# A minibinder against a Niabella DinB superfamily protein

The starting design is a 68-residue minibinder with three helices and a long acidic loop, set against a DinB superfamily protein from Niabella.

Target sequence: MRSQPLLDALVLLSEEHTRFAEVLQTLPGASLTQRPPCGGWNVLECMEHLNRYSIFYLREIDAVIQKAASRPAGNFKPGVLGNYFCKIIHPDSSQKAMKTSQPMNTQNARLTPAVLTDFISHQQQFLQLLEKARGINIGKEKTGTSLSRMIRLKLGDTLRFVAYHNERHVRQARNVIAISG

Starting binder: QELDELLKELGFDVDDDFDDDLDDDEDMSREELIEYAKKIIKENPGDPKKVKQATILLLAAIAAAAHF

Folding the sequences together gives this model.
């Protein structure tokens, strides 16, 4: 795929996620903390789950970009493992009642609307990193993963994974709000 | 972290790491990744580095479906 159009798409998607969080800031606290009938996460739990992933991945991405000496390439080819991760996390992946690992599970955490301020701040950082990534080879630079310290993915796949994971739980949060209407 | 614990129990360390360098030109499914990793293990018994890297790939493909 072409590298710059990929980054453009991730920027647009992440700007949509930021605008959604800004809308959430205008809602009553009851709307943010109500649970879906099936007993899943409320809106704040969805967004805090994304915050916990951002704390890990923004640090990894920033460290790689700060040290990168590569030049941008016109094309990005996903790696076999990174592309597989992106396919299974994408919200159009149809068969996953996915179990979140214990450090990333936010159910029953004590949460306040400050979660939304944190999410918006993380999105601003991610957007800045996406712009910086335009100047390096996202197919040659590698980041670590939250799955294992022994696994490194292409930076382009890590950027895709973060954006698609955000979309997954933003859609989940939208669905929780929709059932209250 | 659960995968890290398993890899340590199998005797892997930081020098046995896996970089995802192979391009996904085939758009591989989970089952295709597992078979690809098994093939590398089977065909390279004299190359412990390749075997260890393919083992990490195999276990990551299995673990990701349970943890994402």
């Amino acid at each position: 795929m072409r590298s710059q159009p990929l980054l453009d798409a991730l920027v647009l998607l992440s700007e949509e996620h930021t605008r959604f969080a800004e809308v959430l800031q205008t809602l009553p606290g009851a709307s943010l903390t109500q649970r879906p009938p099936c007993g899943g996460w409320n809106v704040l739990e969805c967004m805090e789950h994304l915050n916990r992933y951002s704390i890990f991945y923004l640090r990894e991405i920033d460290a790689v970009i700060q040290k990168a000496a590569s030049r941008p390439a016109g094309n990005f080819k996903p790696g076999v493992l990174g592309n597989y991760f992106c396919k299974i996390i994408h919200p159009d992946s149809s068969q996953k009642a996915m179990k979140t690992s214990q450090p990333m599970n936010t159910q029953n955490a004590r949460l306040t609307p400050a979660v939304l301020t944190d999410f918006i701040s993380h999105q601003q950082q991610f957007l800045q990193l996406l712009e910086k990534a335009r100047g390096i080879n996202i197919g040659k630079e590698k980041t670590g993963t939250s799955l294992s310290r022994m696994i490194r993915l292409k930076l382009g796949d890590t950027l895709r994974f973060v954006a698609y994971h955000n979309e997954r739980h933003v859609r989940q949060a939208r669905n929780v709000i929709a059932i209250s209407g | 972290q659960e995968l890290d614990e398993l890899l340590k129990e199998l005797g892997f360390d930081v020098d046995d790491d896996f970089d995802d360098d192979l391009d996904d030109d085939e758009d591989m499914s989970r089952e295709e990744l597992i078979e690809y990793a098994k093939k590398i293990i089977k065909e390279n018994p004299g190359d412990p580095k390749k075997v260890k890297q393919a083992t990490i790939l195999l276990l990551a493909a299995i673990a990701a479906a349970a943890h994402f």

The binder's first helix lies along a target loop at Leu147 to Met150. Its acidic loop makes backbone hydrogen bonds to the target and pairs with nearby lysines and an arginine. Its second and third helices and final phenylalanine cover the hydrophobic face of a target helix, from Val80 to Ile89. All structures and shifts in binding described here come from computation, not measurement.

## The helices and the acidic loop

Is it worth changing binder leucine 7 to tyrosine and histidine 67 to tyrosine, given that Leu7 rests on target Met150 and His67 grazes target Leu147?

Not for binding, which is predicted to stay about the same. Tyr7 reaches target Ser148 as well as Met150, and Tyr67 settles against Leu147, while binder Phe12 loses Met150. Gains and losses may cancel, and the starting design stays.

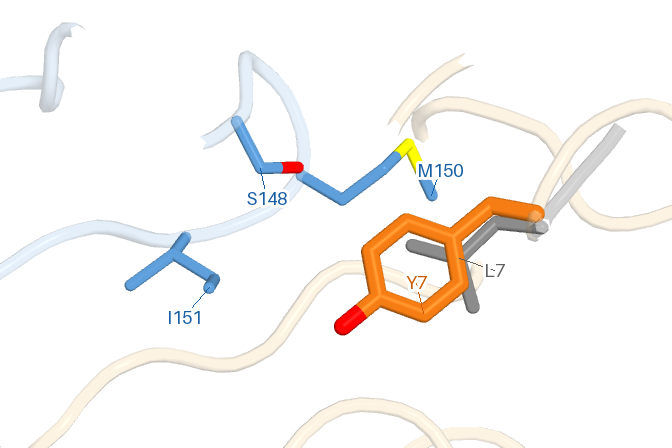
Leucine 7 to tyrosine, with the old side chain in gray, the new one in orange, and target Ser148, Met150 and Ile151 in blue. Each close-up shows one of several predicted models, with close polar atoms joined by dashes; the text follows the consensus of the predictions, so the two can differ.

Binder Arg30 lies against target Tyr84, and Ala66 has no lasting partner. Is changing arginine 30 to lysine and alanine 66 to lysine positive, negative or null for affinity?

Positive, by prediction, and both changes are carried forward. Lys30 keeps Tyr84, and Lys66 finds no regular partner. Binder Ala63 now meets target Leu147, and the backbone of binder Phe68 hydrogen-bonds to target Arg168. The third helix may sit better, but neither change can be credited alone.

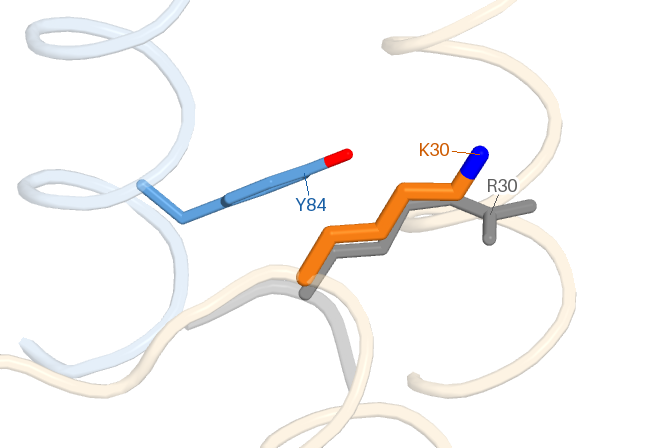
Arginine 30 to lysine, beside target Tyr84.

Binder Asp23 touches target Lys77 and pairs with Lys154, while binder Ala63 meets target Leu147. Would a mutant changing aspartate 23 to alanine and alanine 63 to lysine bind more weakly or more strongly than the best design so far?

Weaker binding is expected, so neither change stays. Ala23 touches target Val80 and bonds to Lys77 through its backbone, binder Asp21 takes over Lys154, and Lys63 leaves Leu147. Binder Asp20 and Leu22 lose backbone bonds to the target, suggesting a loosened loop, though either change could be responsible.

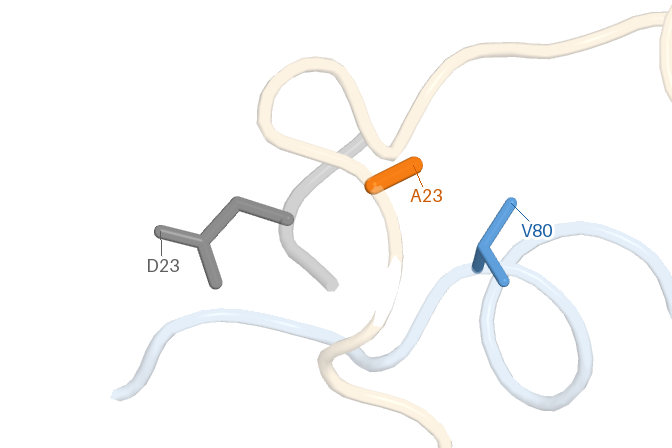
Aspartate 23 to alanine near target Val80, with the old binder laid onto the new pose.

## Around the target's Lys142 to Lys154 loop

Binder Phe68 nestles among target Phe85, Ile88, Ile89 and Phe161. Does changing phenylalanine 68 to tryptophan lose or gain affinity?

It loses predicted affinity. Trp68 keeps those neighbours and adds target Leu147, but its backbone bond to target Arg168 disappears, as does binder Ala63's contact with Leu147. The larger ring probably fits this hydrophobic patch less comfortably, despite touching more of it.

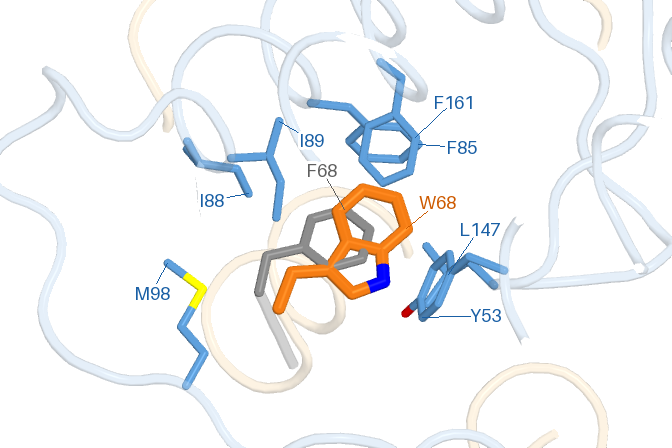
Phenylalanine 68 to tryptophan, among target residues including Phe85, Ile88, Ile89, Leu147 and Phe161.

Binder Asp19 lies against target Lys142 and Arg152, forming a salt bridge with the arginine. Does changing aspartate 19 to valine damage the interface?

No, binding is predicted to benefit, and the change is kept. Val19 touches both residues without the salt bridge. Valine may suit the hydrocarbon stems of these long side chains, and it may ease repulsion in a loop crowded with aspartates.

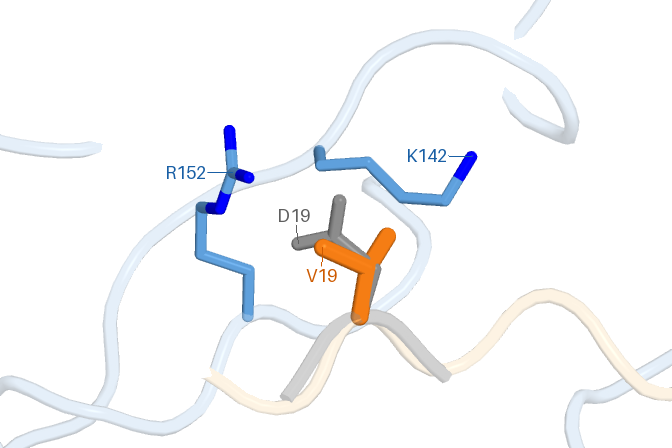
Aspartate 19 to valine, beside target Lys142 and Arg152.

Binder His67 only brushes target Leu147. Does changing histidine 67 to tyrosine on its own make a stronger binder than the best design so far, or a weaker one?

Neither, as the modelled binding is equivalent, and histidine stays. Tyr67 leans on Leu147 while binder Ala63 loses it, so one contact may simply replace another.

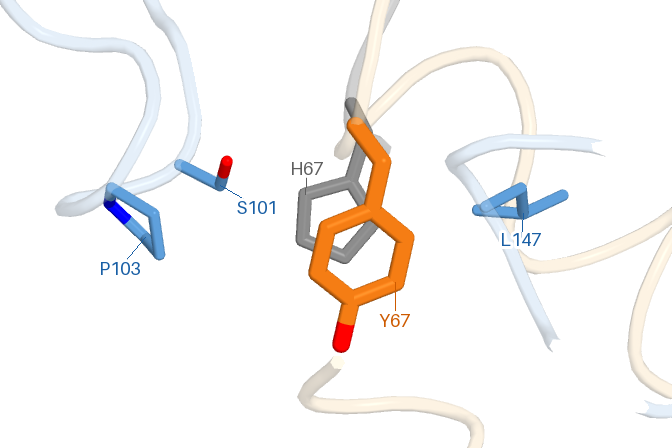
Histidine 67 to tyrosine, near target Ser101, Pro103 and Leu147.

Binder Lys8, on the first helix, has no consistent contact with the target. Would changing lysine 8 to glutamate pay off?

No real difference in binding is expected, and the change is dropped. Glu8 forms a salt bridge with target Arg149, while binder Ala63 loses target Leu147. Charge pairs exposed to water often add little, which may apply here.

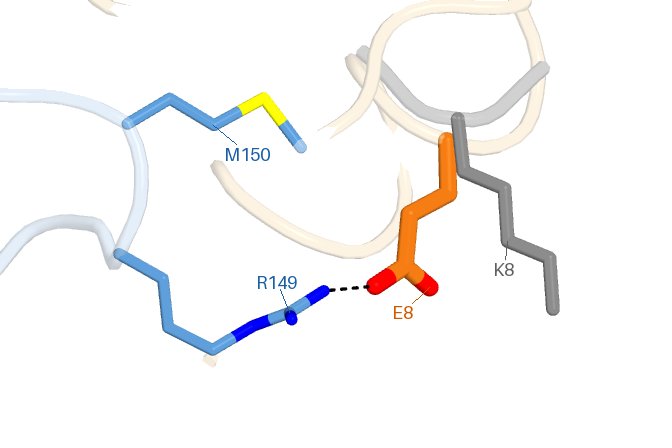
Lysine 8 to glutamate, near target Arg149 and Met150.

Binder Phe12, just past the first helix, rests against target Met150. How does changing phenylalanine 12 to tryptophan rate for affinity: positive, negative or null?

Negative, with a large predicted loss. Trp12 hardly reaches Met150, binder Leu22 loses its side-chain contact with target Val80, and binder Ile56 loses target Ile151. These scattered losses suggest that the bulkier ring disturbs how the binder sits.

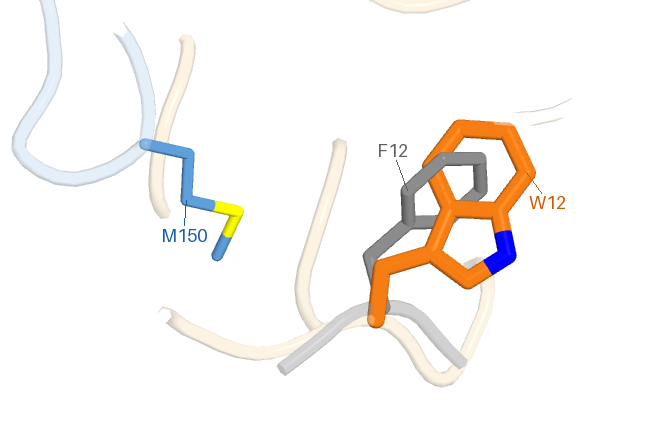
Phenylalanine 12 to tryptophan, beside target Met150.

## The third helix and the Met150 patch

Binder Ala64, in the third helix, touches target Phe85. Would changing alanine 64 to proline weaken or strengthen binding?

It is predicted to weaken it. Pro64 loses Phe85 and binder Ala63 loses target Leu147, while the backbones of binder His67 and Phe68 bond to target Tyr53 and His169, respectively. Proline cannot donate a helical hydrogen bond, so it probably distorts the helix and redirects its end.

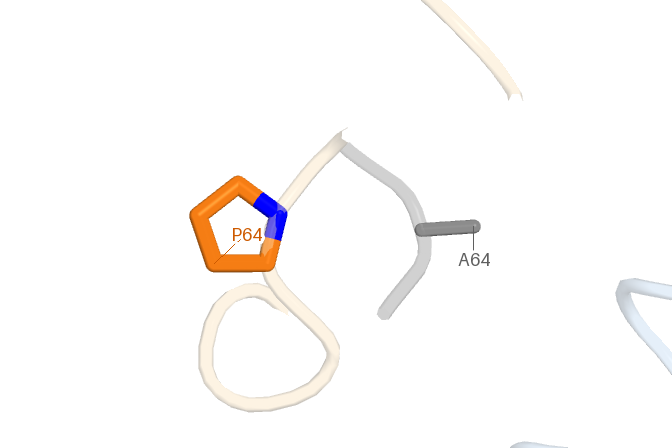
Alanine 64 to proline, with the old binder laid onto the new pose.

The best design so far still has Phe12 against target Met150. Does changing phenylalanine 12 to histidine gain affinity or lose it?

Computed affinity falls. His12 still touches Met150, and binder Ala63 loses target Leu147, but that loss also occurs in harmless mutants, so the contacts explain little. A smaller, more polar ring may be a poorer partner for methionine or for the binder's own core.

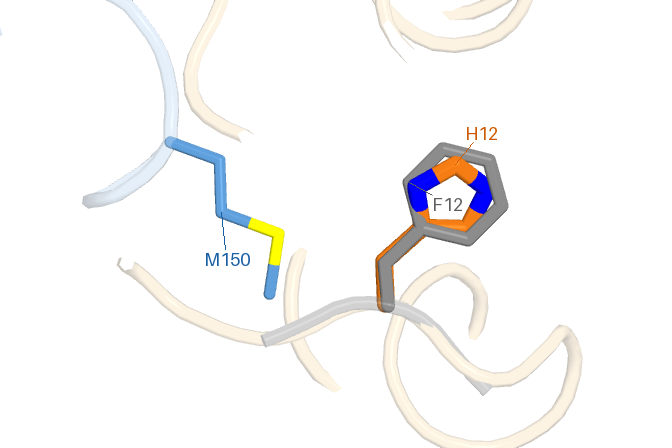
Phenylalanine 12 to histidine, beside target Met150.

Binder Ala61 hydrogen-bonds to target Tyr84 through its backbone. Does changing alanine 61 to valine harm the interface?

No, a gain in binding is predicted, and valine is carried forward. Val61 keeps the bond and adds side-chain contact with Tyr84, although binder Asp27 loses its backbone bond to target Lys87. The added methyl groups probably fill space beside the aromatic ring.

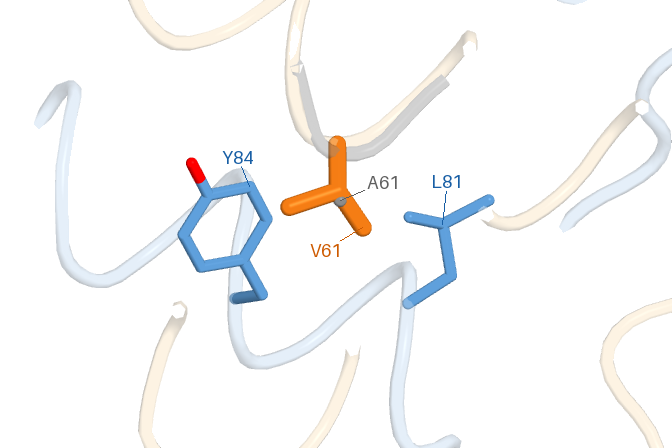
Alanine 61 to valine, beside target Leu81 and Tyr84.

Binder Ala60 sits against target Leu81 and Ile151. Which better describes the alanine 60 to serine mutant, a stronger binder or a weaker one?

Neither, since predicted binding is about equal, and alanine stays. Ser60 keeps both contacts, probably because it is small enough to occupy much the same space.

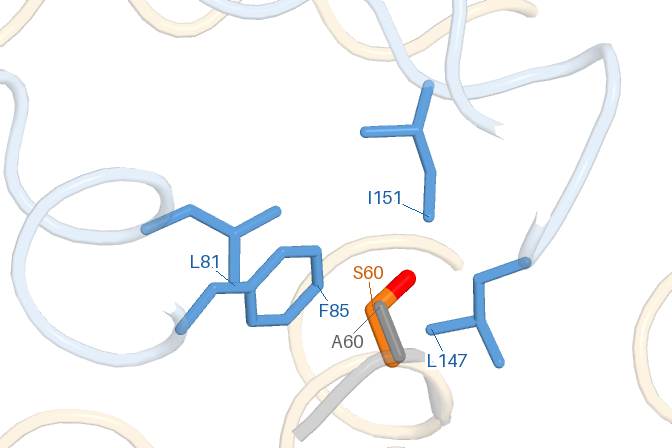
Alanine 60 to serine, among target Leu81, Phe85, Leu147 and Ile151.

## Along the binder's long loop

Binder Val14 makes only glancing contact with target Met150. Is changing valine 14 to glutamate worthwhile?

Not for binding, where no shift is expected, so valine remains. Glu14 pairs with target Arg149. As at binder position 8, the attraction may only just repay the cost of shedding water.

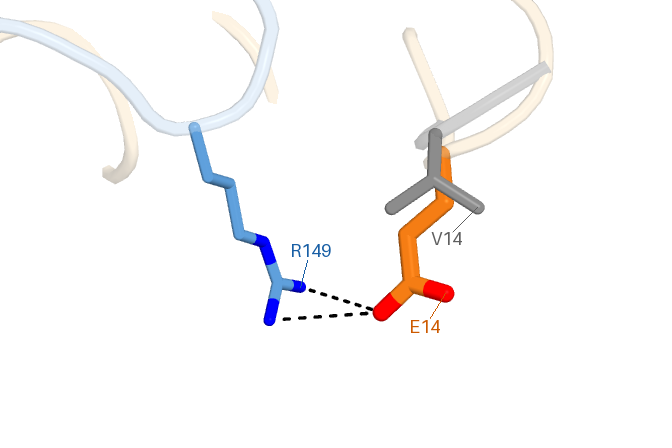
Valine 14 to glutamate, near target Arg149.

Binder Asp27 hydrogen-bonds to target Asn83 and forms a salt bridge with Lys87. Is changing aspartate 27 to asparagine positive, negative or null for affinity?

Null, by prediction, and aspartate stays. Asn27 hydrogen-bonds to both partners, suggesting that a polar group serves here with or without a charge.

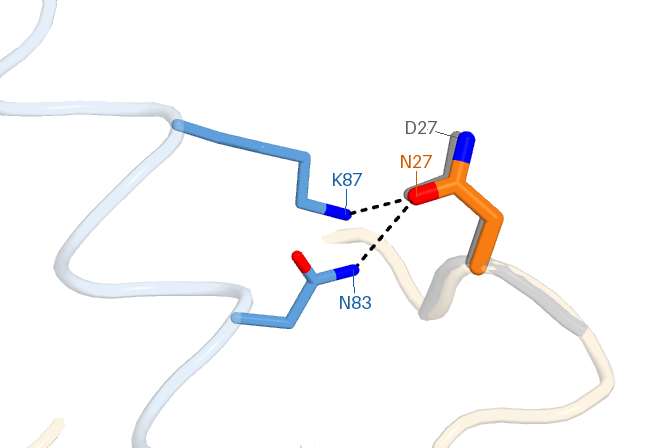
Aspartate 27 to asparagine, beside target Asn83 and Lys87.

## Across the helical bundle

Binder Lys66 has no regular partner on the target. Would changing lysine 66 to tyrosine give weaker or stronger binding?

The two are predicted to be roughly equal, and lysine stays. Tyr66 finds no partner either, so this position probably faces away from the interface.

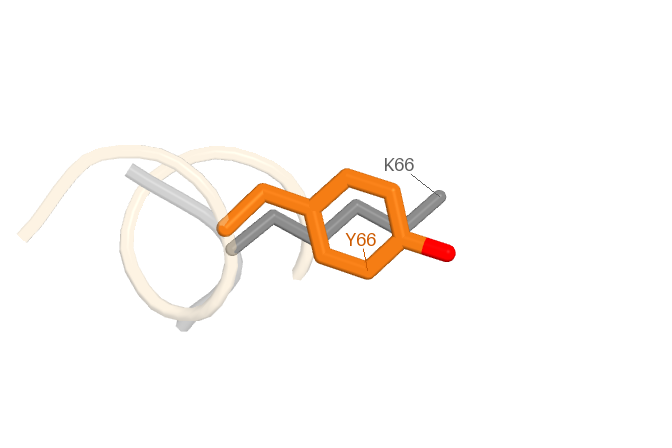
Lysine 66 to tyrosine, with no target residue close enough to be drawn.

Binder Leu7 lies against target Met150. Does changing leucine 7 to phenylalanine lose or gain affinity?

Neither gain nor loss is predicted, and leucine stays. Phe7 touches Met150 while binder Phe12 loses it, as in the mutant carrying Tyr7. An aromatic ring at position 7 may stand in for that contact.

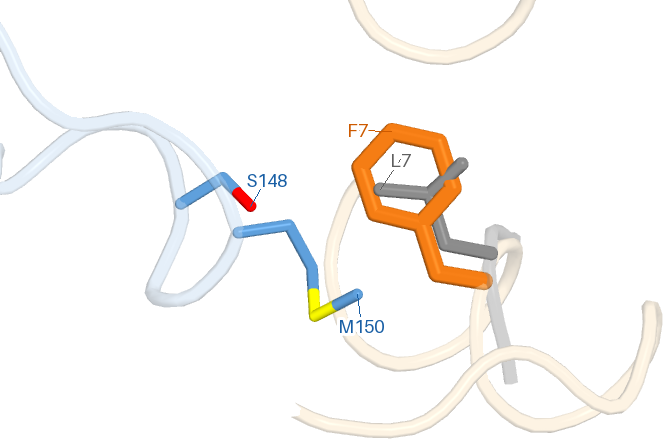
Leucine 7 to phenylalanine, near target Ser148 and Met150.

Binder Leu33, in the second helix, rests against target Val80 and Tyr84. Does changing leucine 33 to alanine damage the interface?

Yes, predicted binding suffers greatly. Ala33 reaches neither residue, and a new contact between binder His67 and target Leu147 does not compensate. The short side chain probably leaves a gap over the target's hydrophobic helix face.

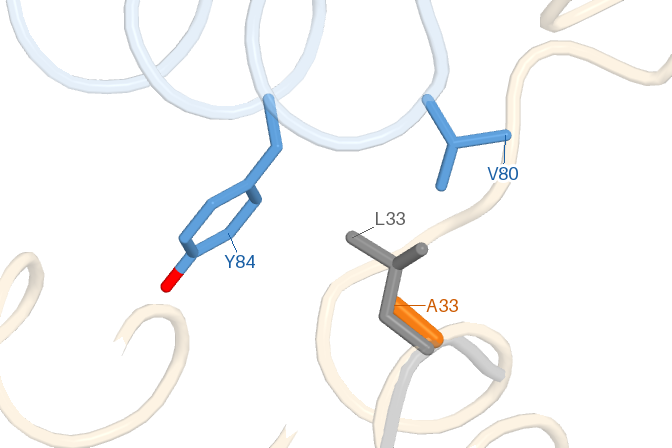
Leucine 33 to alanine, near target Val80 and Tyr84.

## The whole interface

The best design overall carries arginine 30 to lysine, alanine 66 to lysine, aspartate 19 to valine and alanine 61 to valine. It is predicted to bind far better than the starting design, and its interface is modelled with confidence.

Final binder: QELDELLKELGFDVDDDFVDDLDDDEDMSKEELIEYAKKIIKENPGDPKKVKQATILLLAVIAAAKHF

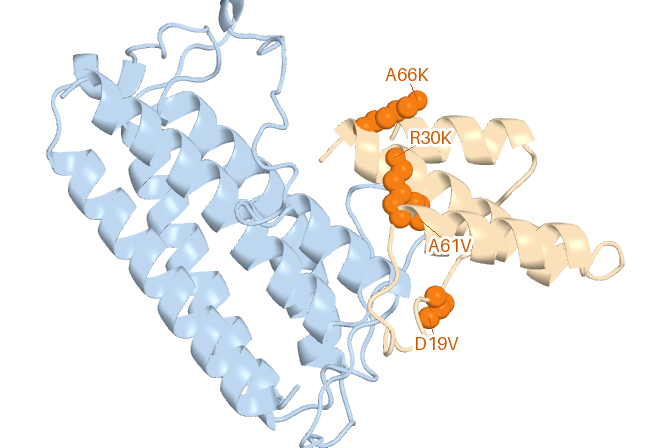
The final complex, with the target in pale blue, the binder in pale orange and the side chains that differ from the start as orange spheres.

The predictions favor closely fitted hydrophobic side chains: leucine at binder position 33 against target Val80 and Tyr84, valine at 61 against Tyr84, phenylalanine at 68 in the patch around target Phe85 and Phe161, and phenylalanine at 12 beside target Met150. Small residues suit the third helix's contact face, with alanine or serine at 60 and alanine at 64. Lysines at 30 and 66 are favored as a pair, although 66 accepts tyrosine too.

In the binder's loop, the predictions favor valine over aspartate at 19, either aspartate or asparagine at 27, and probably intact backbone bonds to the target. Added salt bridges to target Arg149 and tyrosine at binder position 67 bring no expected gain. The changes to avoid are alanine at 33, tryptophan at 12 or 68, histidine at 12, proline at 64, and alanine at 23 combined with lysine at 63.